# Nanobody mutations against a HalX domain-containing protein

The site on this HalX domain-containing protein from Halobacteria is a largely helical surface where glutamates lie among leucines and other nonpolar residues. A binder has to cover the hydrophobic side chains while leaving the neighbouring negative charges paired or in water. All structures, and all judgments of whether a change helps, harms or preserves binding, are computed rather than measured.

Target: MLFDEVTDLIDDHSRDELESQLTELRDEQEELAAGYDVESLDEFREQLAEENFSAAELRERRNVIATWEAINTELGLVKHALQLYDDVVELSSPRTDSHSTLA

Starting nanobody: QVQLVESGGGLVQAGGTLKLSCAASGSNIHILYMAWYRQAPGKQRELVASIRLPGPTEYADSVKGRFTISKDNAENTLYLRMNSLKPEDTAVYYCKAKVFSRGWIGDYWGQGTQVTVSS

Predicted structure:
């Protein structure tokens, strides 16, 4: 997971926006699993390999895999952005409490 | 970017039928969910019917058995067939889509189409 992608998320969005997206991504992940009666993307891939689908159905299911993979990746990035949010914001701002004693 | 354009609204007598359409356009979009909402004057916007992709269709209790939601994947168009219309169905009807695009899930709304049912 690239640090630049995480810092871009923090730079581009508020904490509240990232928390809202985390919820949306988790909910969609759950809806995909429920919609295909599976527990995970891995199980979904196993179903695809075991069943005899038409060419049109295979194309649709491959698009679902691509979307599901992108959701899983983005979920990971948003989780990291939230974990690091205060630290990244702190590093981007000058501290107001300076050391007043000379060495 | 995602655009939703509704059509098919109008004035109809009670007991009549209308078919609403919502054309969705945009490049590299993954539509996760589409729905029809309605808003009567002075009331909050309410869900009428939804279709999840993949997943079930759902209907508000007030429209079950009278309205049918459907989607044409070839035209990327959402429909709402409204039968046995009643004066209380009078509202502006809005198309909504939940879309995953470029790592982000967002909601998009059409401009609305007026449905008026006279007694």
């Amino acid at each position: 997971m690239l640090f630049d992608e995480v810092t871009d998320l923090i730079d581009d969005h508020s904490r509240d926006e990232l928390e809202s997206q985390l919820t949306e991504l988790r909910d969609e992940q759950e809806e995909l699993a429920a919609g295909y009666d599976v527990e995970s993307l891995d199980e979904f891939r196993e179903q695809l390999a075991e069943e005899n689908f038409s060419a049109a159905e295979l194309r649709e299911r491959r698009n679902v895999i691509a979307t599901w993979e992108a959701i899983n990746t983005e979920l990971g990035l948003v989780k990291h952005a939230l974990q690091l949010y205060d630290d990244v914001v702190e590093l981007s701002s000058p501290r107001t409490d300076s050391h007043s004693t000379l060495a | 970017q995602v655009q939703l354009v509704e059509s098919g609204g109008g004035l109809v007598q009670a007991g009549g039928t209308l078919k609403l359409s919502c054309a969705a356009s945009g490049s590299n979009i993954h539509i996760l969910y589409m729905a029809w909402y309605r808003q009567a004057p002075g009331k909050q916007r309410e869900l009428v019917a939804s279709i999840r992709l993949p997943g079930p269709t759902e209907y508000a209790d007030s429209v079950k058995g009278r309205f049918t939601i459907s989607k044409d994947n070839a035209e990327n168009t959402l429909y709402l067939r409204m039968n046995s219309l009643k004066p209380e169905d009078t509202a502006v009807y809005y198309c909504k889509a939940k879309v995953f695009s470029r790592g982000w899930i967002g909601d998009y709304w059409g401009q609305g189409t007026q449905v008026t049912v006279s007694s």

Numbering is sequential along each chain, without an antibody scheme. Each mutant is made from the running best, initially the starting nanobody.

Mutant 1. F100->Y and G103->A alter CDR3, where F100 rests on target L25, A70 and I71, and G103 grazes target E74. The substitutions are predicted to reduce affinity sharply. No reliable complex emerges; burying a hydroxyl among nonpolar residues may be costly, as may restricting the loop's glycine.

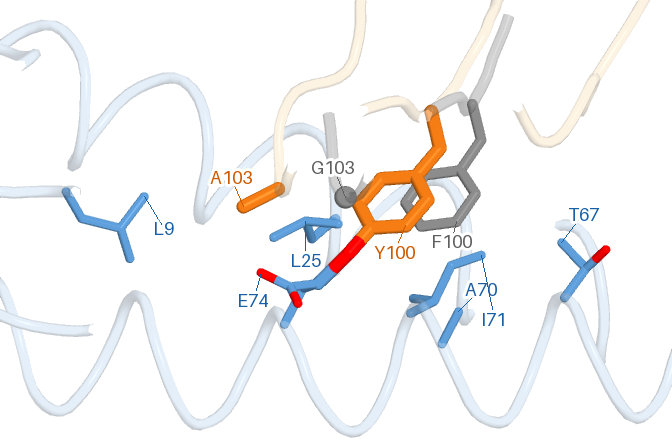
F100->Y and G103->A near target L25, A70, I71 and E74, with old side chains gray, new ones orange and target residues blue. Throughout, dashed lines are the polar contacts of just the one model drawn; only those that persist from model to model count as bonds in the text.

Mutant 2. P54->I replaces a CDR2 proline touching target Y36, and W104->F shrinks a CDR3 ring lying against target H13, L18 and Q21. As a result, predicted affinity roughly holds, and the running best is kept. The binder shifts: F104 makes only a backbone hydrogen bond to target Q21, while I54 spreads over target L32, G35 and Y36. Gains and losses may cancel.

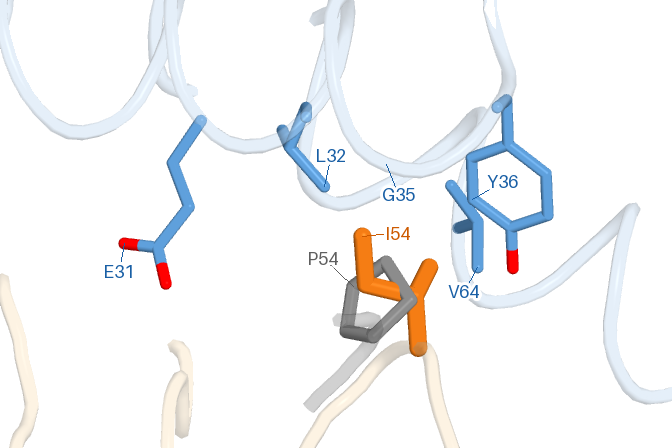
P54->I beside target L32, G35 and Y36.

Mutant 3. L32->R changes a CDR1 leucine resting on target E28, and F100->W enlarges the ring facing target L25, A70 and I71. In simulations, this mutant binds far less favorably than the running best. Its placement is uncertain. Arginine seems suited to an acidic neighbour, but either larger side chain could crowd the interface.

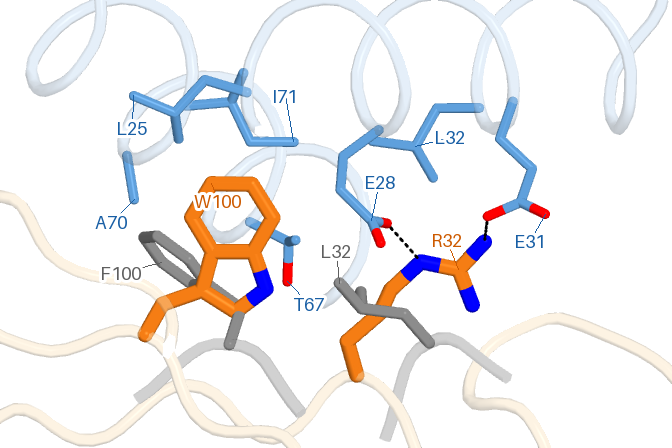
L32->R and F100->W near target L25, E28, A70 and I71.

Mutant 4. F100->W, at the same nonpolar patch, now accompanies G103->L beside target E74. Carrying both, the binder forms a predicted interaction much weaker than that of the running best. No dependable arrangement is found, perhaps because CDR3 lacks room for the added bulk.

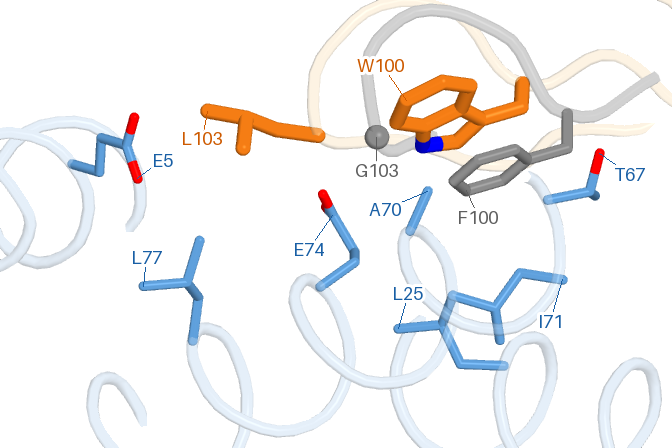
F100->W and G103->L near target A70, I71 and E74.

Mutant 5. R52->M replaces the CDR2 arginine salt-bridged to target E28 and E31. I105->D replaces a CDR3 residue that contacts target E24 and L25 and hydrogen-bonds through its backbone to target Q21. With these mutations, the complex is expected to form far less readily. Its geometry is unresolved, but removing a positive charge and adding a negative one probably suits these glutamates poorly.

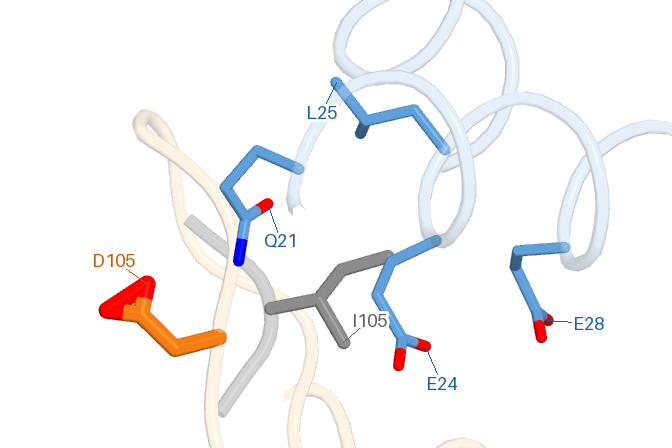
I105->D, laid onto the earlier pose, near target Q21, E24, L25 and E28.

Mutant 6. W104->A and I105->S shorten the CDR3 residues covering target H13, L18, Q21, E24 and L25. The substitutions greatly reduce predicted affinity. No convincing complex is obtained, plausibly because so much nonpolar surface is gone.

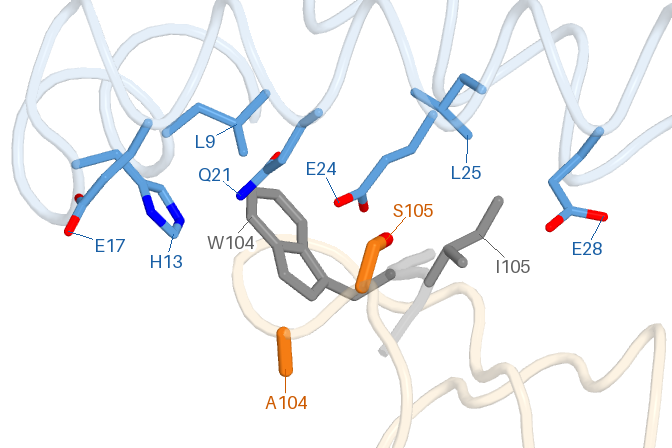
W104->A and I105->S near target H13, Q21, E24 and L25.

Mutant 7. R52->Y, W104->Y and I105->V alter the partners of target E28 and E31 and of the target stretch from H13 to L25. As a result, computed affinity decreases. Y52 touches target E31 without salt bridges, Y104 only brushes target Q21, and V105 still meets target E24 and L25. New backbone hydrogen bonds from binder G103 apparently cannot repay the losses.

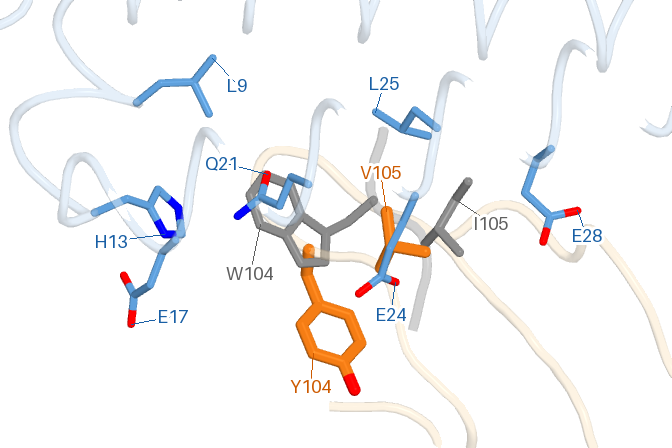
W104->Y and I105->V near target H13, Q21, E24 and L25.

Mutant 8. H30->T replaces a CDR1 histidine hydrogen-bonded to target T67, and W104->H reduces the ring on target H13, L18 and Q21. The modelled mutant binds less favorably than the running best. T30 touches target T67 without the hydrogen bond, H104 reaches only target Q21, and binder K98 loses its salt bridge to target E24. Each loss could contribute.

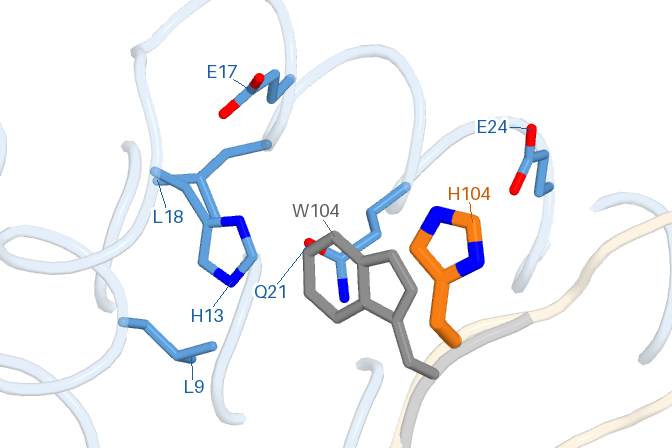
W104->H beside target H13, L18 and Q21.

Mutant 9. H30->T, F100->M and I105->F change the contacts with target T67, the target patch around I71, and target E24 and L25, respectively. Carrying them, the binder is predicted to interact much more weakly than the running best. Without a trustworthy structure, the cause remains open.

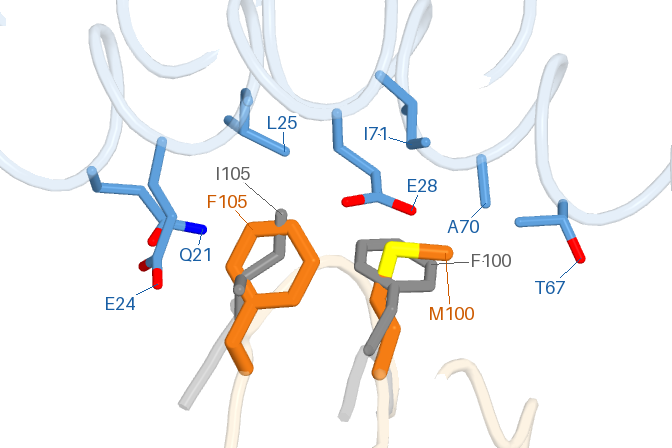
F100->M and I105->F near target E24, L25, A70 and I71.

Mutant 10. H30->L, P54->I and W104->Q replace residues touching target T67, Y36 and the H13 region, respectively. If the binder undergoes these mutations, its complex is expected to form much less readily. No clear binding mode appears. Since I54 is tolerated in mutant 2, the other mutations are likelier causes.

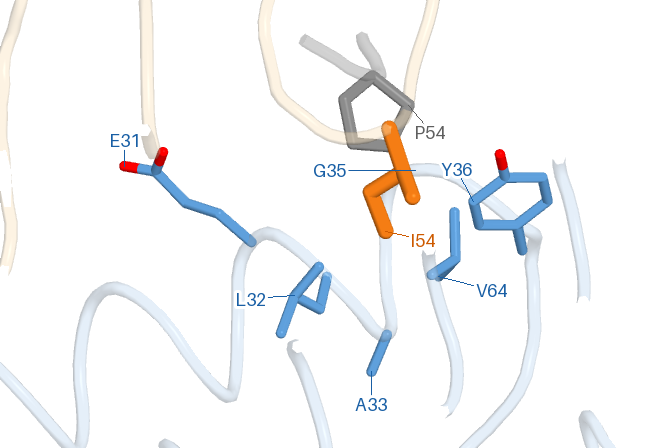
P54->I near target L32, G35, Y36 and V64.

Mutant 11. N28->G changes a CDR1 residue without lasting target contact, H30->Y the partner of target T67, and K98->R a CDR3 lysine paired with target E24. The substitutions reduce predicted affinity. Y30 lies on target A66, T67 and A70 without the hydrogen bond, and R98 finds no steady partner, suggesting that lost polar contacts outweigh the wider packing.

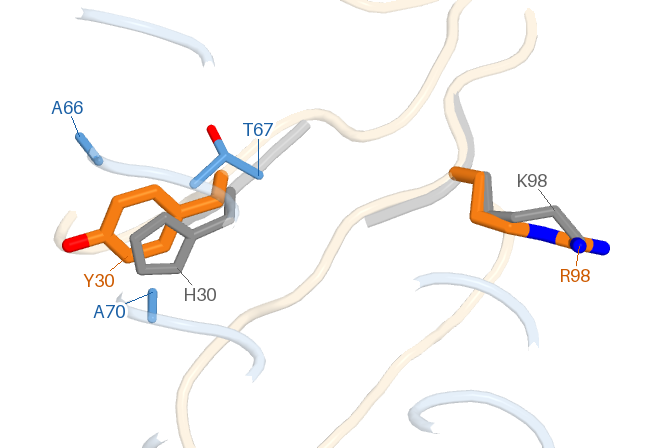
H30->Y and K98->R, with the old binder laid onto the new pose, and target A66, T67 and A70.

Mutant 12. K98->R and F100->Y alter the residues facing target E24 and target L25, A70 and I71. As a result, predicted affinity falls steeply. The binder cannot be placed reliably. Y100 is shared with mutant 1, which casts suspicion on it without isolating it.

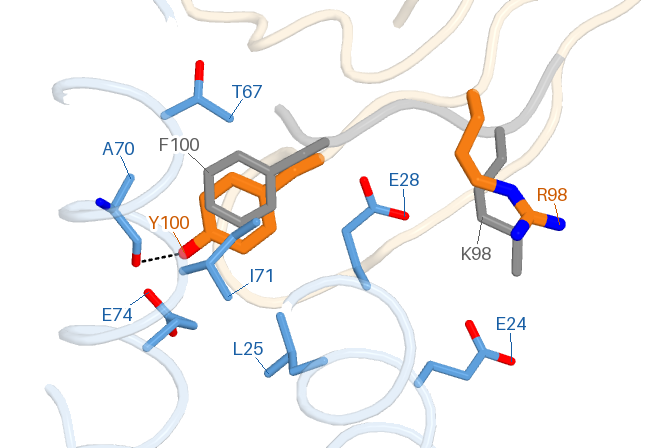
K98->R and F100->Y near target E24, L25, A70 and I71.

Mutant 13. L32->R and W104->H make the residues on target E28 and target H13, L18 and Q21 more polar. In simulations, this mutant binds far less favorably than the running best. It has no well-defined pose. H104 still permits one in mutant 8, so R32 may fit poorly despite its complementary charge.

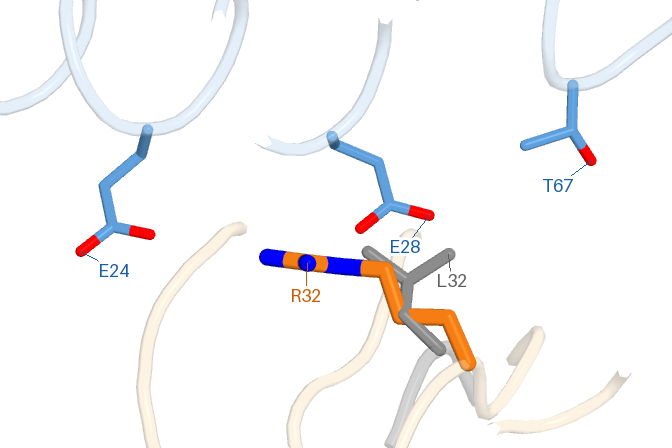
L32->R, laid onto the earlier pose, near target E24, E28 and T67.

Mutant 14. P54->K replaces the proline on target Y36, and F100->L the ring on target L25, A70 and I71. Carrying both, the binder forms a stronger predicted interaction and becomes the running best. K54 meets target G35 and Y36, while L100 trades target L25 for E74. Binder H30 gains target A66 and A70, and binder L53 gains target T67. The compact leucine may let neighbouring loops settle closer, though K54 could also be responsible.

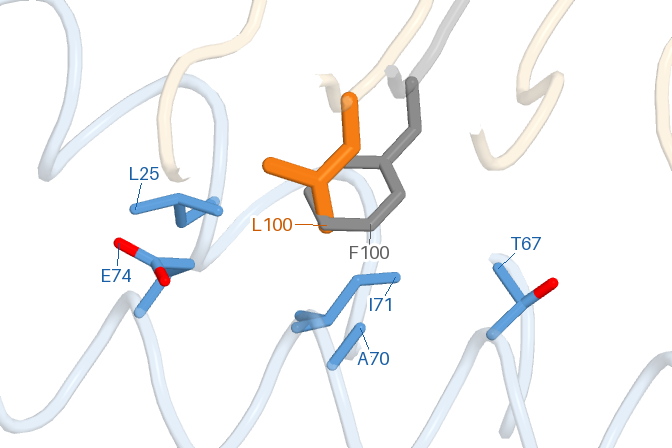
F100->L among target L25, A70, I71 and E74.

Mutant 15. K54->V changes the lysine on target G35 and Y36, and K98->R the one now bridging target E24 and E28. The complex is expected to form about as readily, so neither mutation is kept. V54 adds target E31 and L32, and binder L53 reaches target V64, but R98 merely skims target E28. Extra packing may offset the lost salt bridges.

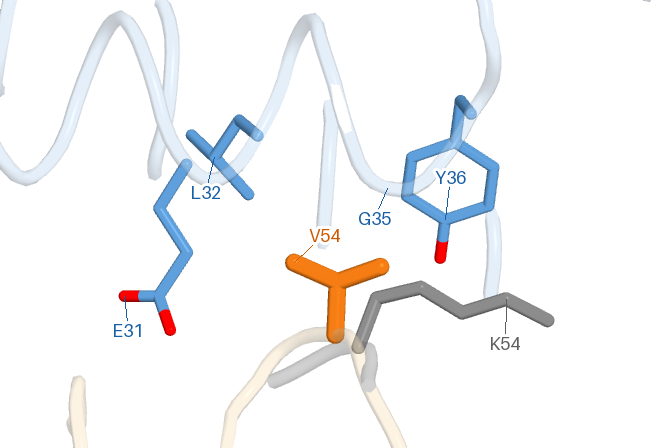
K54->V beside target E31, L32, G35 and Y36.

Mutant 16. Y33->K in CDR1, P56->S in CDR2 and V99->I in CDR3 change residues with no persistent target contact. The substitutions enhance predicted affinity and are carried forward. The new residues also stay off the target, but binder L53 gains target V64, and binder K54 hydrogen-bonds to the backbone of target G35. The effect is probably indirect, through loop shape or added positive charge.

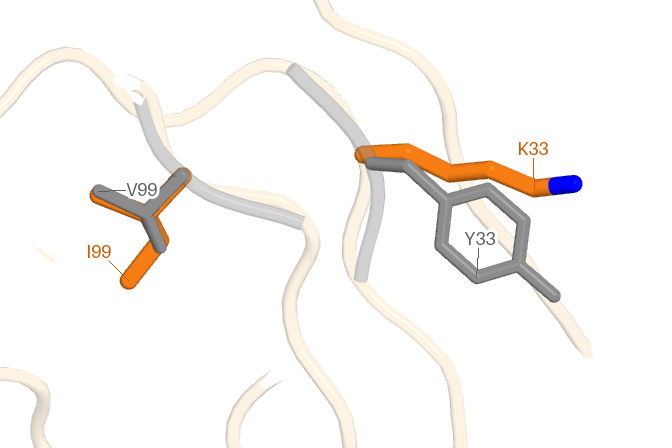
Y33->K and V99->I, with no target residue close enough to draw.

Mutant 17. K54->S shortens the residue contacting target G35 and Y36, and S101->Y enlarges a CDR3 residue with no steady partner. As a result, predicted affinity increases, and both are kept. S54 retains the packing without the hydrogen bond, and Y101 makes no lasting contact, so neither directly explains the gain. A subtle reseating may: binder H30 regains its hydrogen bond to target T67, binder L32 reaches target I71, and binder L53 meets target L32.

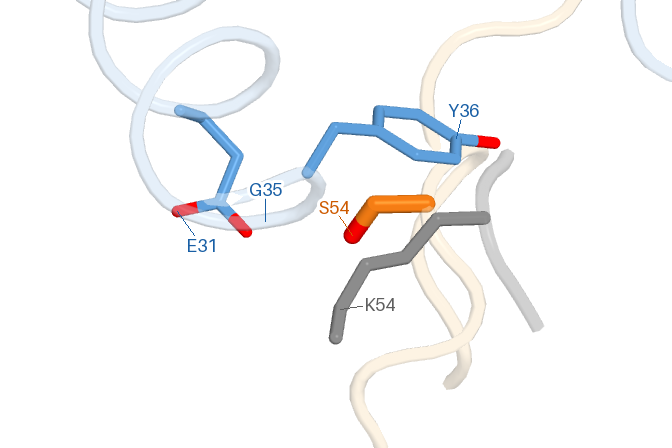
K54->S beside target E31, G35 and Y36.

Mutant 17 is the overall best, predicted to bind far better than the start, with a confidently modelled interface. It carries Y33->K, P54->S, P56->S, V99->I, F100->L and S101->Y.

Final sequence: QVQLVESGGGLVQAGGTLKLSCAASGSNIHILKMAWYRQAPGKQRELVASIRLSGSTEYADSVKGRFTISKDNAENTLYLRMNSLKPEDTAVYYCKAKILYRGWIGDYWGQGTQVTVSS

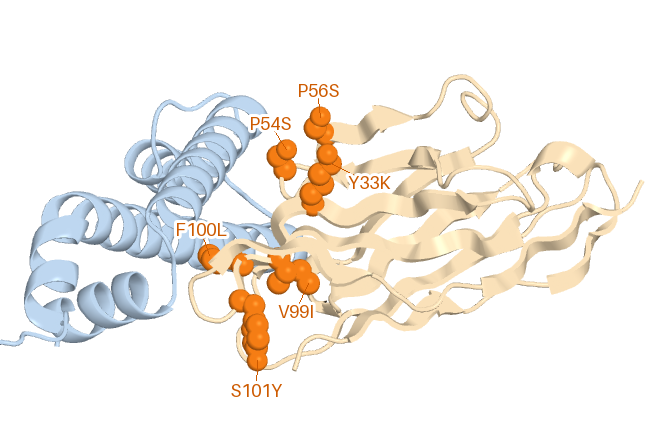
The final complex, with the target pale blue, the binder pale orange and side chains that differ from the start as orange spheres.

The predictions favor nonpolar packing flanked by well-placed positive charges. On the binder, that means a compact leucine at 100 against target A70, I71 and E74, a large aromatic at 104 around target H13, L18 and Q21, and a branched hydrophobic residue at 105 over target E24 and L25. Binder L32 and L53 extend this packing. Binder R52 and K98 pair with the target's E24, E28 and E31 strip, binder H30 hydrogen-bonds to target T67, and framework K71 and N73 engage target E60. Binder position 54 accepts varied chemistry, and positions outside the interface can matter.

Because every mutant combines mutations, single-residue preferences remain inferences. Within that limit, the predictions disfavor binders with tyrosine or tryptophan at 100, added bulk at 103, arginine at 32, loss of the charge at 52, or small or polar replacements at 104 and 105.